The surface of Bacteroidota acylphosphatase covered by this nanobody (VHH) was built from helical segments and adjoining loops, and it mixed aliphatic side chains with polar and acidic ones. The structures and binding effects described here were all computed, and none was measured.

Target sequence: MVYAIKLHIEGKVQGVNYRYSAMQQAISLQLCGWVKNNADGTVSAHVEGPKEIVELFITWCKQGPSDAQVLHVEIENAEPENFSEFKIIR

Starting binder sequence: QVQLQESGGGLVQAGGSLRLSCAASGSITRESTWGWYRQAPGKQREFVAISPKDNTYPAGSVKGRFTISRDNAKNTVYLQMNSLEPEDTAVYYCNVVVDFRIYWGQGTQVTVSA

This is the structural model for those sequences.
Amino acid sequence: MVYAIKLHIEGKVQGVNYRYSAMQQAISLQLCGWVKNNADGTVSAHVEGPKEIVELFITWCKQGPSDAQVLHVEIENAEPENFSEFKIIR
Amino acid sequence: QVQLQESGGGLVQAGGSLRLSCAASGSITRESTWGWYRQAPGKQREFVAISPKDNTYPAGSVKGRFTISRDNAKNTVYLQMNSLEPEDTAVYYCNVVVDFRIYWGQGTQVTVSA
């Protein structure tokens, strides 16, 4: 069963390699989906995979790469879209 | 390039056990993530277990029955399968993530008879 969520990430999260680092983390955890910058300075993501592994990804997202300052991560359940890869989108 | 070879599949009666092995050629580090997946006839490939670094995470459907383990010195991942049921019948594939690329084995057949 594929578990899917959307994340909305607030803080100093653009211009600090957040999207690239998130993509690397997701690929390493064998998760699928996407991550993008929003015009308001936040980051959004959709991630899907085994629930236990998605939870590891959420934990990483609350920290982010070393130059990031993550202030808040909002999580919503999502419908699986059966992505075959994880990529940065616009 | 990494190449993976599964072994240890076969026919076993329900309630029995098998141990699968998957050996990799090439440079593998302990930072690499290993995994086991399976595909039954007419079904999608499904997650069985994953091991990022020295941690292990089995799928809920096999927790308590299957155990993933690894031997970094041998570039090998294992899947110990206990209390096998006919519903565990599938082709089992190992994989590994190296340098953000995923490599898959060819698969090994596991058949569990009633």
């Amino acid at each position: 069963m594929v578990y899917a969520i959307k994340l909305h990430i607030e803080g100093k999260v653009q211009g600090v390699n957040y999207r690239y680092s998130a993509m690397q983390q997701a690929i390493s955890l064998q998760l699928c989906g996407w991550v993008k910058n929003n015009a308001d300075g936040t980051v959004s993501a959709h991630v899907e995979g085994p629930k236990e592994i998605v939870e590891l990804f959420i934990t990483w997202c609350k920290q982010g790469p070393s130059d990031a300052q993550v202030l808040h991560v909002e999580i919503e359940n999502a419908e699986p879209e059966n992505f075959s890869e994880f990529k940065i989108i616009r | 390039q990494v190449q993976l070879q599964e072994s240890g599949g076969g026919l076993v009666q329900a309630g029995g056990s098998l141990r699968l092995s998957c050996a990799a050629s090439g440079s593998i580090t302990r930072e690499s993530t290993w995994g086991w997946y399976r595909q039954a006839p007419g079904k999608q490939r499904e997650f069985v277990a994953i091991s990022p670094k020295d941690n292990t995470y089995p799928a809920g459907s096999v927790k308590g029955r299957f155990t993933i383990s690894r031997d970094n010195a041998k570039n090998t991942v294992y899947l110990q399968m206990n209390s096998l049921e006919p519903e565990d019948t599938a082709v089992y594939y190992c994989n590994v993530v190296v340098d953000f690329r995923i490599y898959w084995g060819q698969g090994t057949q596991v058949t569990v008879s009633a």

Residues are numbered consecutively along each chain, without an antibody numbering scheme. In the starting model, the binder's Phe47, Ile50, Pro52 and Tyr57 covered a largely nonpolar patch formed by target Leu29, Pro50, Ile53 and Leu56. The binder's Tyr37 and Asn95 hydrogen-bonded to target Gln30, and its Thr33 to the backbone of target Ser28. Each design was compared with its parent, the best binder up to that point.

The complex formed with G35R/I50W/I102R was predicted to be far looser than that of the starting binder, and no reliable pose emerged. Gly35 in CDR1 had grazed target Gln30, Ile102 in CDR3 had rested on it, and Ile50 in CDR2 had met target Leu29, Gln30 and Ile53. Three larger side chains may have crowded this spot, although none could be blamed individually.

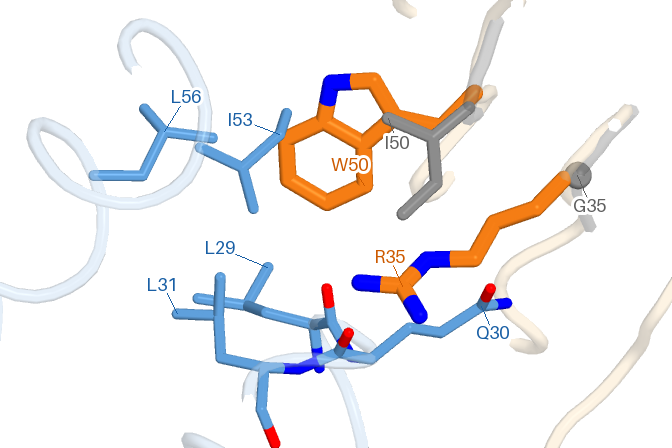
I50W and G35R are overlaid on the parent's pose near target Leu29, Gln30 and Ile53, with old side chains gray, new ones orange and target residues blue. Throughout, dashed lines are the polar contacts of just the one model drawn; the text counts only contacts that most of the models share.

Relative to the parent, P52Q/K53G/Y57R in CDR2 strengthened the predicted association. Gln52 kept the proline's contact with target Leu29 and added a hydrogen bond to target Gln25. Arg57 lay against target Glu52 and Leu56, a plausible charge match, where tyrosine had met Ile53 and Leu56. Position 53 of the binder made no lasting contact in either form. The binder's Phe47 also reached target Glu52 and its Asn55 reached Leu56, while Tyr37 and Ile50 lost their hold on Gln30. This design became the parent.

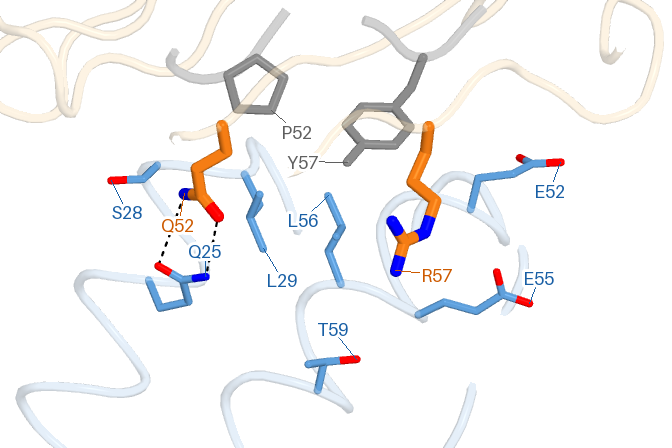
Y57R and P52Q are shown with target Gln25, Leu29, Glu52 and Leu56.

With N55E, the binder was expected to bind about as tightly. Glutamate leaned on target Leu56 as asparagine had, suggesting that the added charge mattered little there. The substitution was not retained.

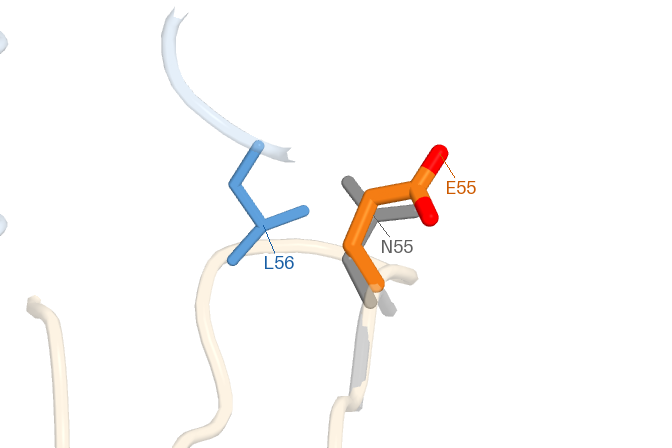
N55E is shown beside target Leu56.

Given T33R/I50F/I102Y, the binder was predicted to bind far worse, and it could not be placed with confidence. The parent had used Thr33 to bond to the backbone of target Ser28, Ile50 to cover Ile53 and Ile102 to cover Gln30. A long cation and two aromatic rings may have been too bulky for these sites.

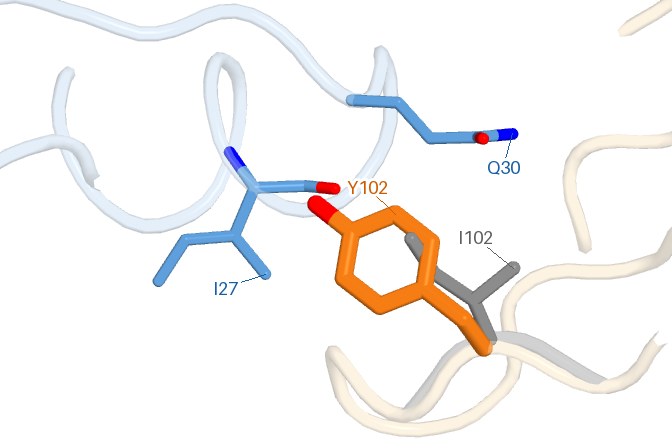
I102Y is superimposed on the parent's pose near target Ile27 and Gln30.

Under N95L, computed binding was much worse, with no dependable pose. Asn95 in CDR3 had hydrogen-bonded to target Gln30. Leucine is similar in size but can neither donate nor accept such a bond through its side chain, so the loss pointed to a need for a polar partner facing the glutamine.

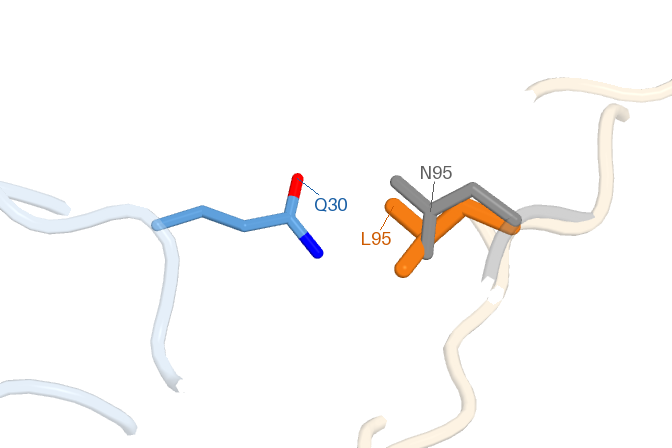
N95L is laid onto the parent's pose beside target Gln30.

The complex bearing the reversion R57Y was likely to be far looser than the parent's. Tyrosine touched target Leu56 but gave up Glu52. The binder's Gln52 also lost target Gln25 and Leu29, and its Asn55 lost Leu56, for which the renewed bond between Tyr37 and target Gln30 apparently did not compensate. This single substitution suggested that Arg57, paired with the target's acid, helped seat the rest of CDR2.

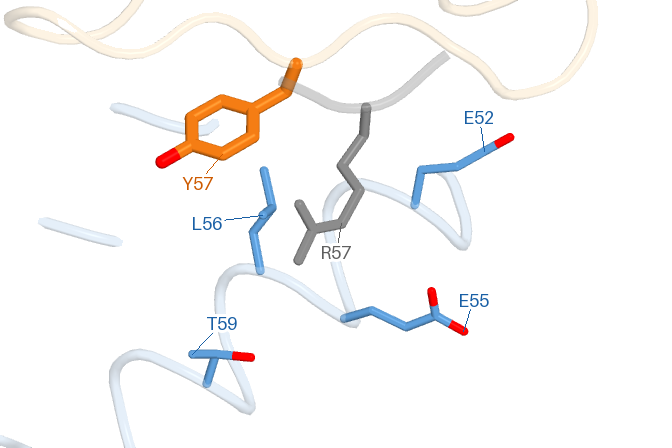
R57Y is shown with target Glu52 and Leu56.

T33S/N55S/P58W greatly weakened the modelled association and left the pose uncertain. Serine kept the hydroxyl of Thr33, the partner of the target Ser28 backbone, but lacked its methyl group. A second serine shortened the side chain on target Leu56, and tryptophan replaced a proline that had only brushed target Glu52. Lost packing and added bulk were both possible causes.

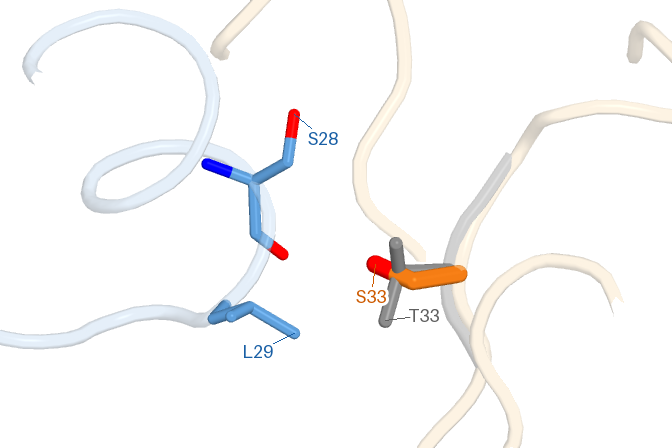
T33S is overlaid on the parent's pose near target Ser28 and Leu29.

With I50Y/Q52M/A59R, the binder was expected to bind far less tightly, and no convincing complex formed. Tyrosine replaced the compact isoleucine on target Ile53, and methionine removed the amide that had bonded to target Gln25. Arginine took the place of an alanine at the fringe of target Glu52, but any attraction it offered did not rescue the combination.

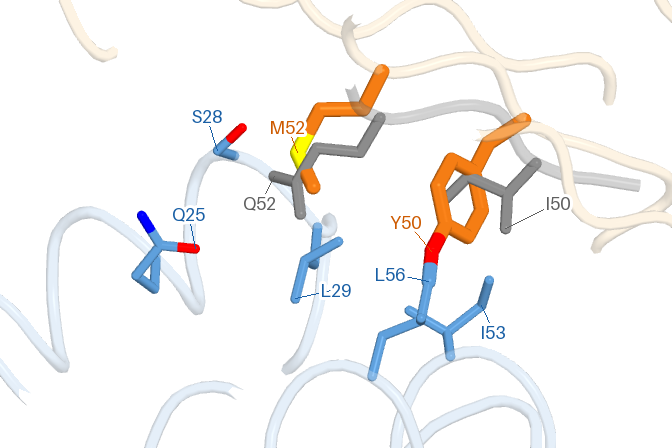
I50Y and Q52M are shown with target Gln25, Leu29 and Ile53.

A binder given Q52L/R57Y/V97I was predicted to bind worse. Leu52 kept target Leu29 but could not bond to Gln25, and Tyr57 exchanged target Glu52 for Ile53 while keeping Leu56. In CDR3, Ile97 added target Ile27 to the valine's contacts with Ser28 and Gln30. Tyr37 regained its bond, but the binder's Phe47, Asn55 and Ile102 each lost a contact. Extra hydrocarbon seemed a poor exchange for the polar pairings, though the contacts did not explain why the decline was milder than with R57Y alone.

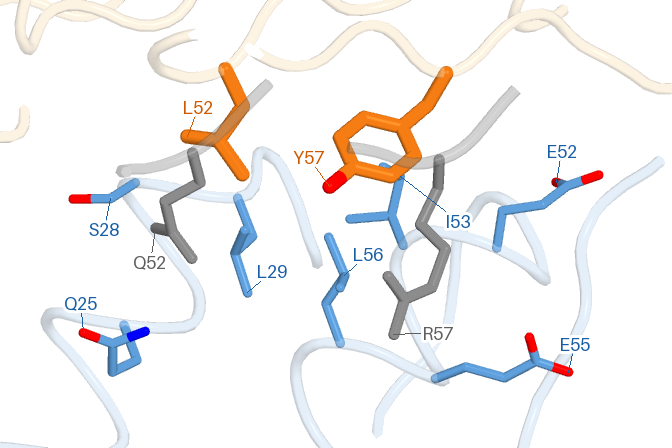
R57Y and Q52L are shown with target Gln25, Leu29, Glu52, Ile53 and Leu56.

Under F100L, predicted binding was better. This CDR3 leucine rested on target Gln24 and Ile27, just as phenylalanine had, and the binder's Tyr37 recovered its hydrogen bond to target Gln30. The smaller aliphatic side chain may have fitted the helix surface more comfortably. The substitution was carried into a new parent.

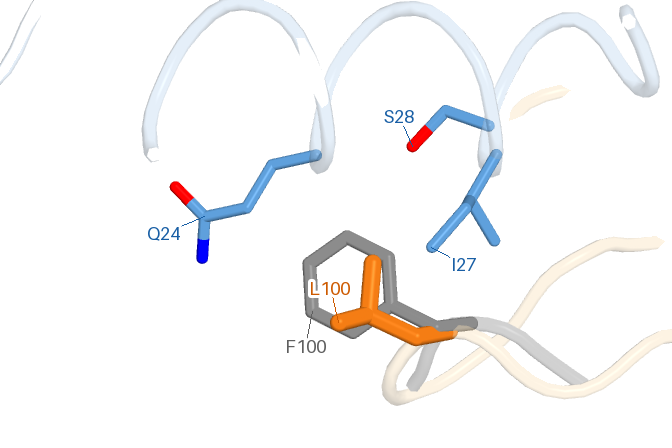
F100L is shown against target Gln24, Ile27 and Ser28.

The complex with R101E was likely no different in strength from the parent's. Neither side chain at this CDR3 position held a steady contact with the target, which probably explained why a charge reversal was tolerated. The parent stood.

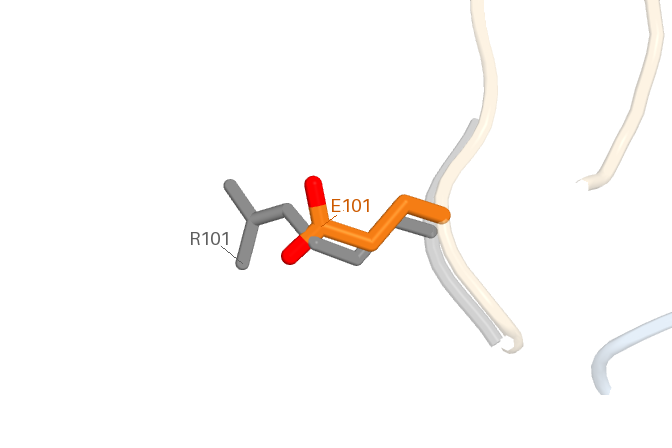
R101E is shown with no target residue near enough to be drawn.

N55E, made on the parent containing Leu100, did not appreciably alter the predicted association. Both amide and acid again lay against target Leu56, and the substitution was set aside.

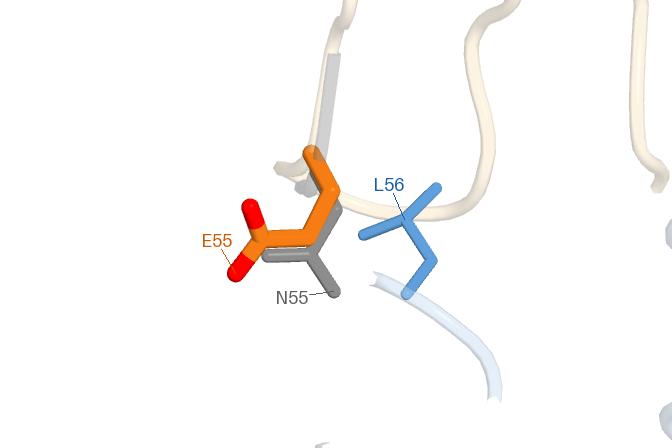
N55E is shown next to target Leu56.

With N55E/R101E/I102K, the binder was expected to bind about as tightly, so the parent was kept. Glu55 stayed on target Leu56, Glu101 had no steady partner, and Lys102 took over the isoleucine's contact with target Gln30. The methylene groups of lysine could plausibly supply similar packing.

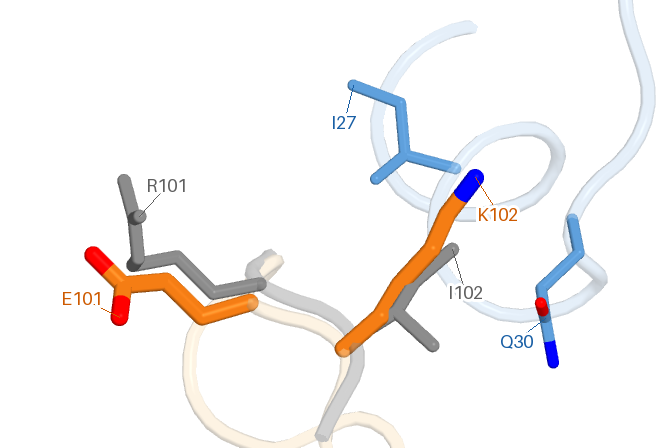
I102K and R101E are shown with target Ile27 and Gln30.

Given I50T, the binder was likely to bind far worse, and its position on the target was unresolved. Ile50 had packed against target Leu29 and Ile53. Threonine is also β-branched, but it is shorter and would bring a hydroxyl into this nonpolar patch. Together with the designs carrying aromatic rings here, this suggested a site suited to a medium-sized aliphatic group.

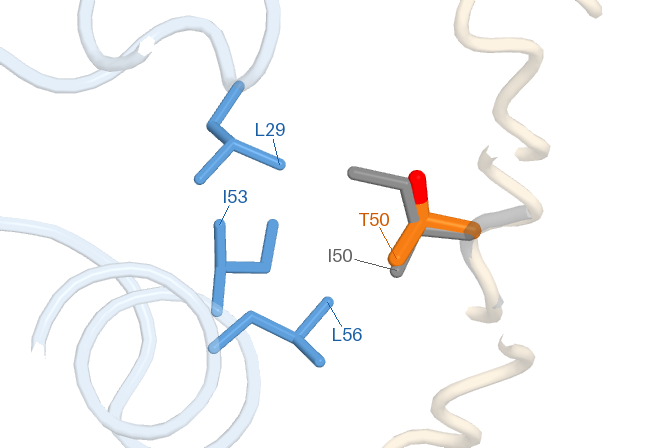
I50T is laid onto the parent's pose near target Leu29, Ile53 and Leu56.

Under T33L/A59R, computed binding was much worse, and no trustworthy pose was found. Thr33 had both packed against target Ser28 and bonded to its backbone, whereas leucine is larger and has no hydroxyl. Arginine again replaced the small alanine near target Glu52, and the two effects could not be separated.

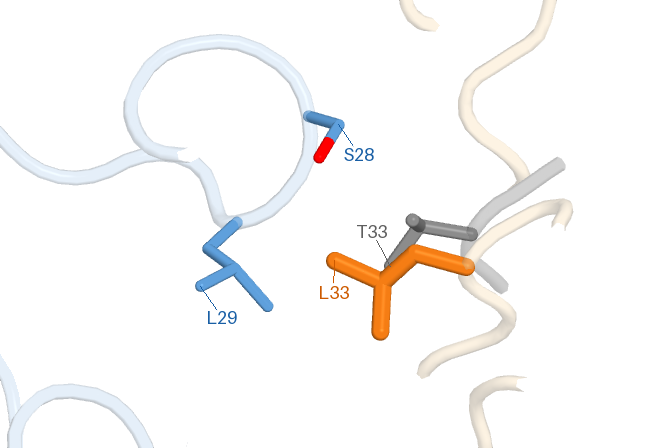
T33L is shown with target Ser28 and Leu29.

The complex formed with N55E/P58V was predicted to be tighter than the parent's. Glu55 remained on target Leu56, and Val58 only skimmed target Glu52, as proline had, so these contacts did not explain the gain. Because N55E alone had been neutral, the valine was implicated, by itself or with the glutamate, perhaps through a freer CDR2 backbone. Both substitutions passed into the new parent.

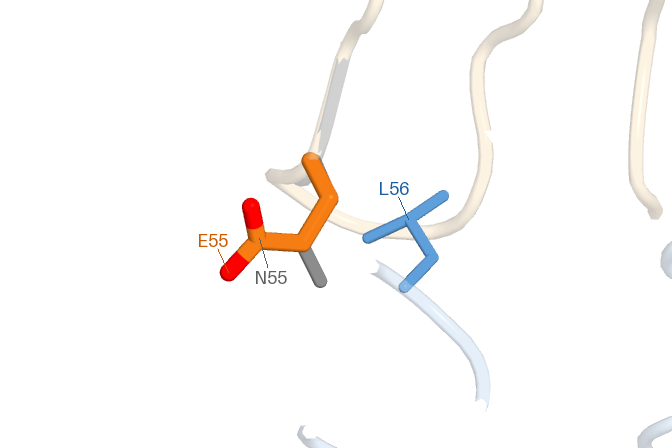
N55E is shown alongside target Leu56.

Relative to that parent, T33V/R57S/V97P sharply weakened the modelled association. Val33 still packed on target Ser28, but the short Ser57 scarcely reached Glu52 or Leu56. Pro97 kept target Ser28 while losing Gln30, and the binder's Glu55 came away from Leu56. Contact had thus thinned in both CDR2 and CDR3.

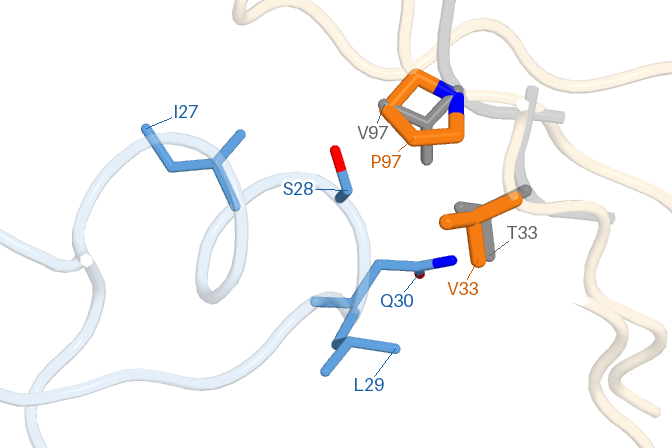
V97P and T33V are shown with target Ile27, Ser28, Leu29 and Gln30.

With Q52I/R57K, the binder was expected to bind far less tightly. Ile52 touched target Leu29 in place of the hydrogen bond to Gln25, and Lys57 settled on target Leu56 instead of Glu52. Keeping a positive charge did not preserve the arginine's contact in this design, though the lost amide could also have caused the decline.

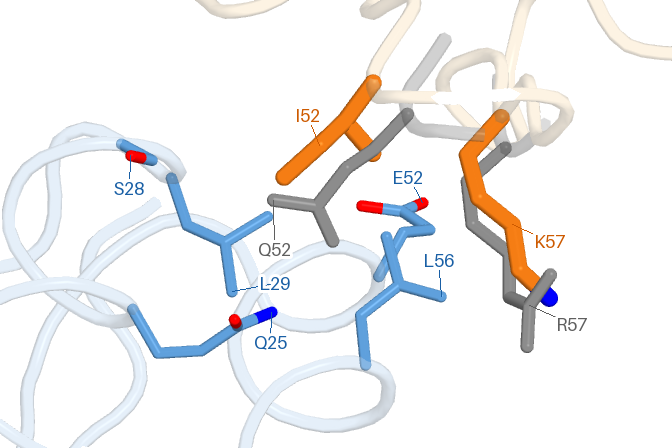
Q52I and R57K are shown with target Gln25, Leu29, Glu52 and Leu56.

A binder given V97R was predicted to bind far worse, and no credible pose remained. Val97 had sat against target Ser28 and Gln30, where there was probably too little room for a long, charged side chain.

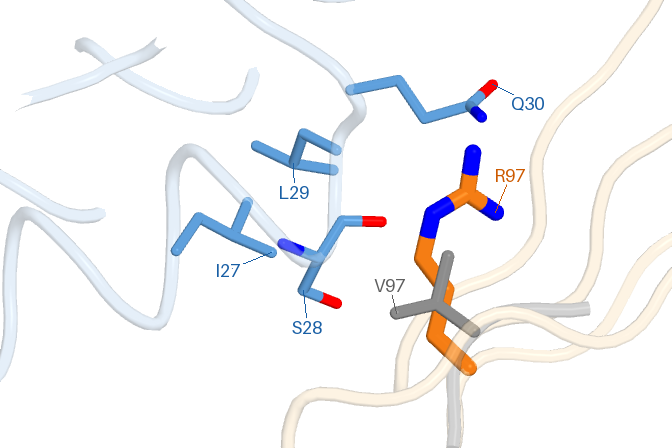
V97R is shown near target Ile27, Ser28 and Gln30.

The best design overall carried P52Q/K53G/N55E/Y57R/P58V/F100L. It was predicted to bind far better than the starting nanobody, although its modelled interface was only moderately certain.

Final binder sequence: QVQLQESGGGLVQAGGSLRLSCAASGSITRESTWGWYRQAPGKQREFVAISQGDETRVAGSVKGRFTISRDNAKNTVYLQMNSLEPEDTAVYYCNVVVDLRIYWGQGTQVTVSA

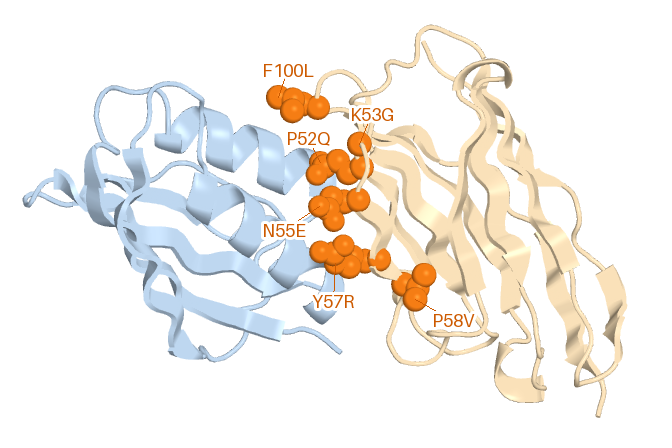
The whole final complex is shown with the target pale blue, the binder pale orange and the side chains that differ from the start as orange spheres.

The predictions favored a binder that combined compact nonpolar packing with specific polar partners. Single substitutions gave the clearest support for Ile50 against target Leu29 and Ile53, Asn95 bonded to target Gln30, Arg57 against target Glu52, a small residue such as Val97 beside target Ser28 and Gln30, and leucine rather than phenylalanine at binder position 100, over target Gln24 and Ile27. Support for Gln52 facing target Gln25, Thr33 on target Ser28 and Val58 in CDR2 came only from combined substitutions. The framework residues Phe47, over target Pro50, Glu52 and Ile53, and Gly60, whose backbone bonded to target Glu52, were never varied.

Binder positions 55 and 101 tolerated glutamate, and position 102 tolerated lysine alongside them. The predictions disfavored a polar residue at position 50, a long cation at 97, and loss of the amide at 95 or the arginine at 57. Designs that put bulky side chains at 33, 50 or 59, or hydrophobic ones in place of Gln52, also fared poorly, though always in company with other changes.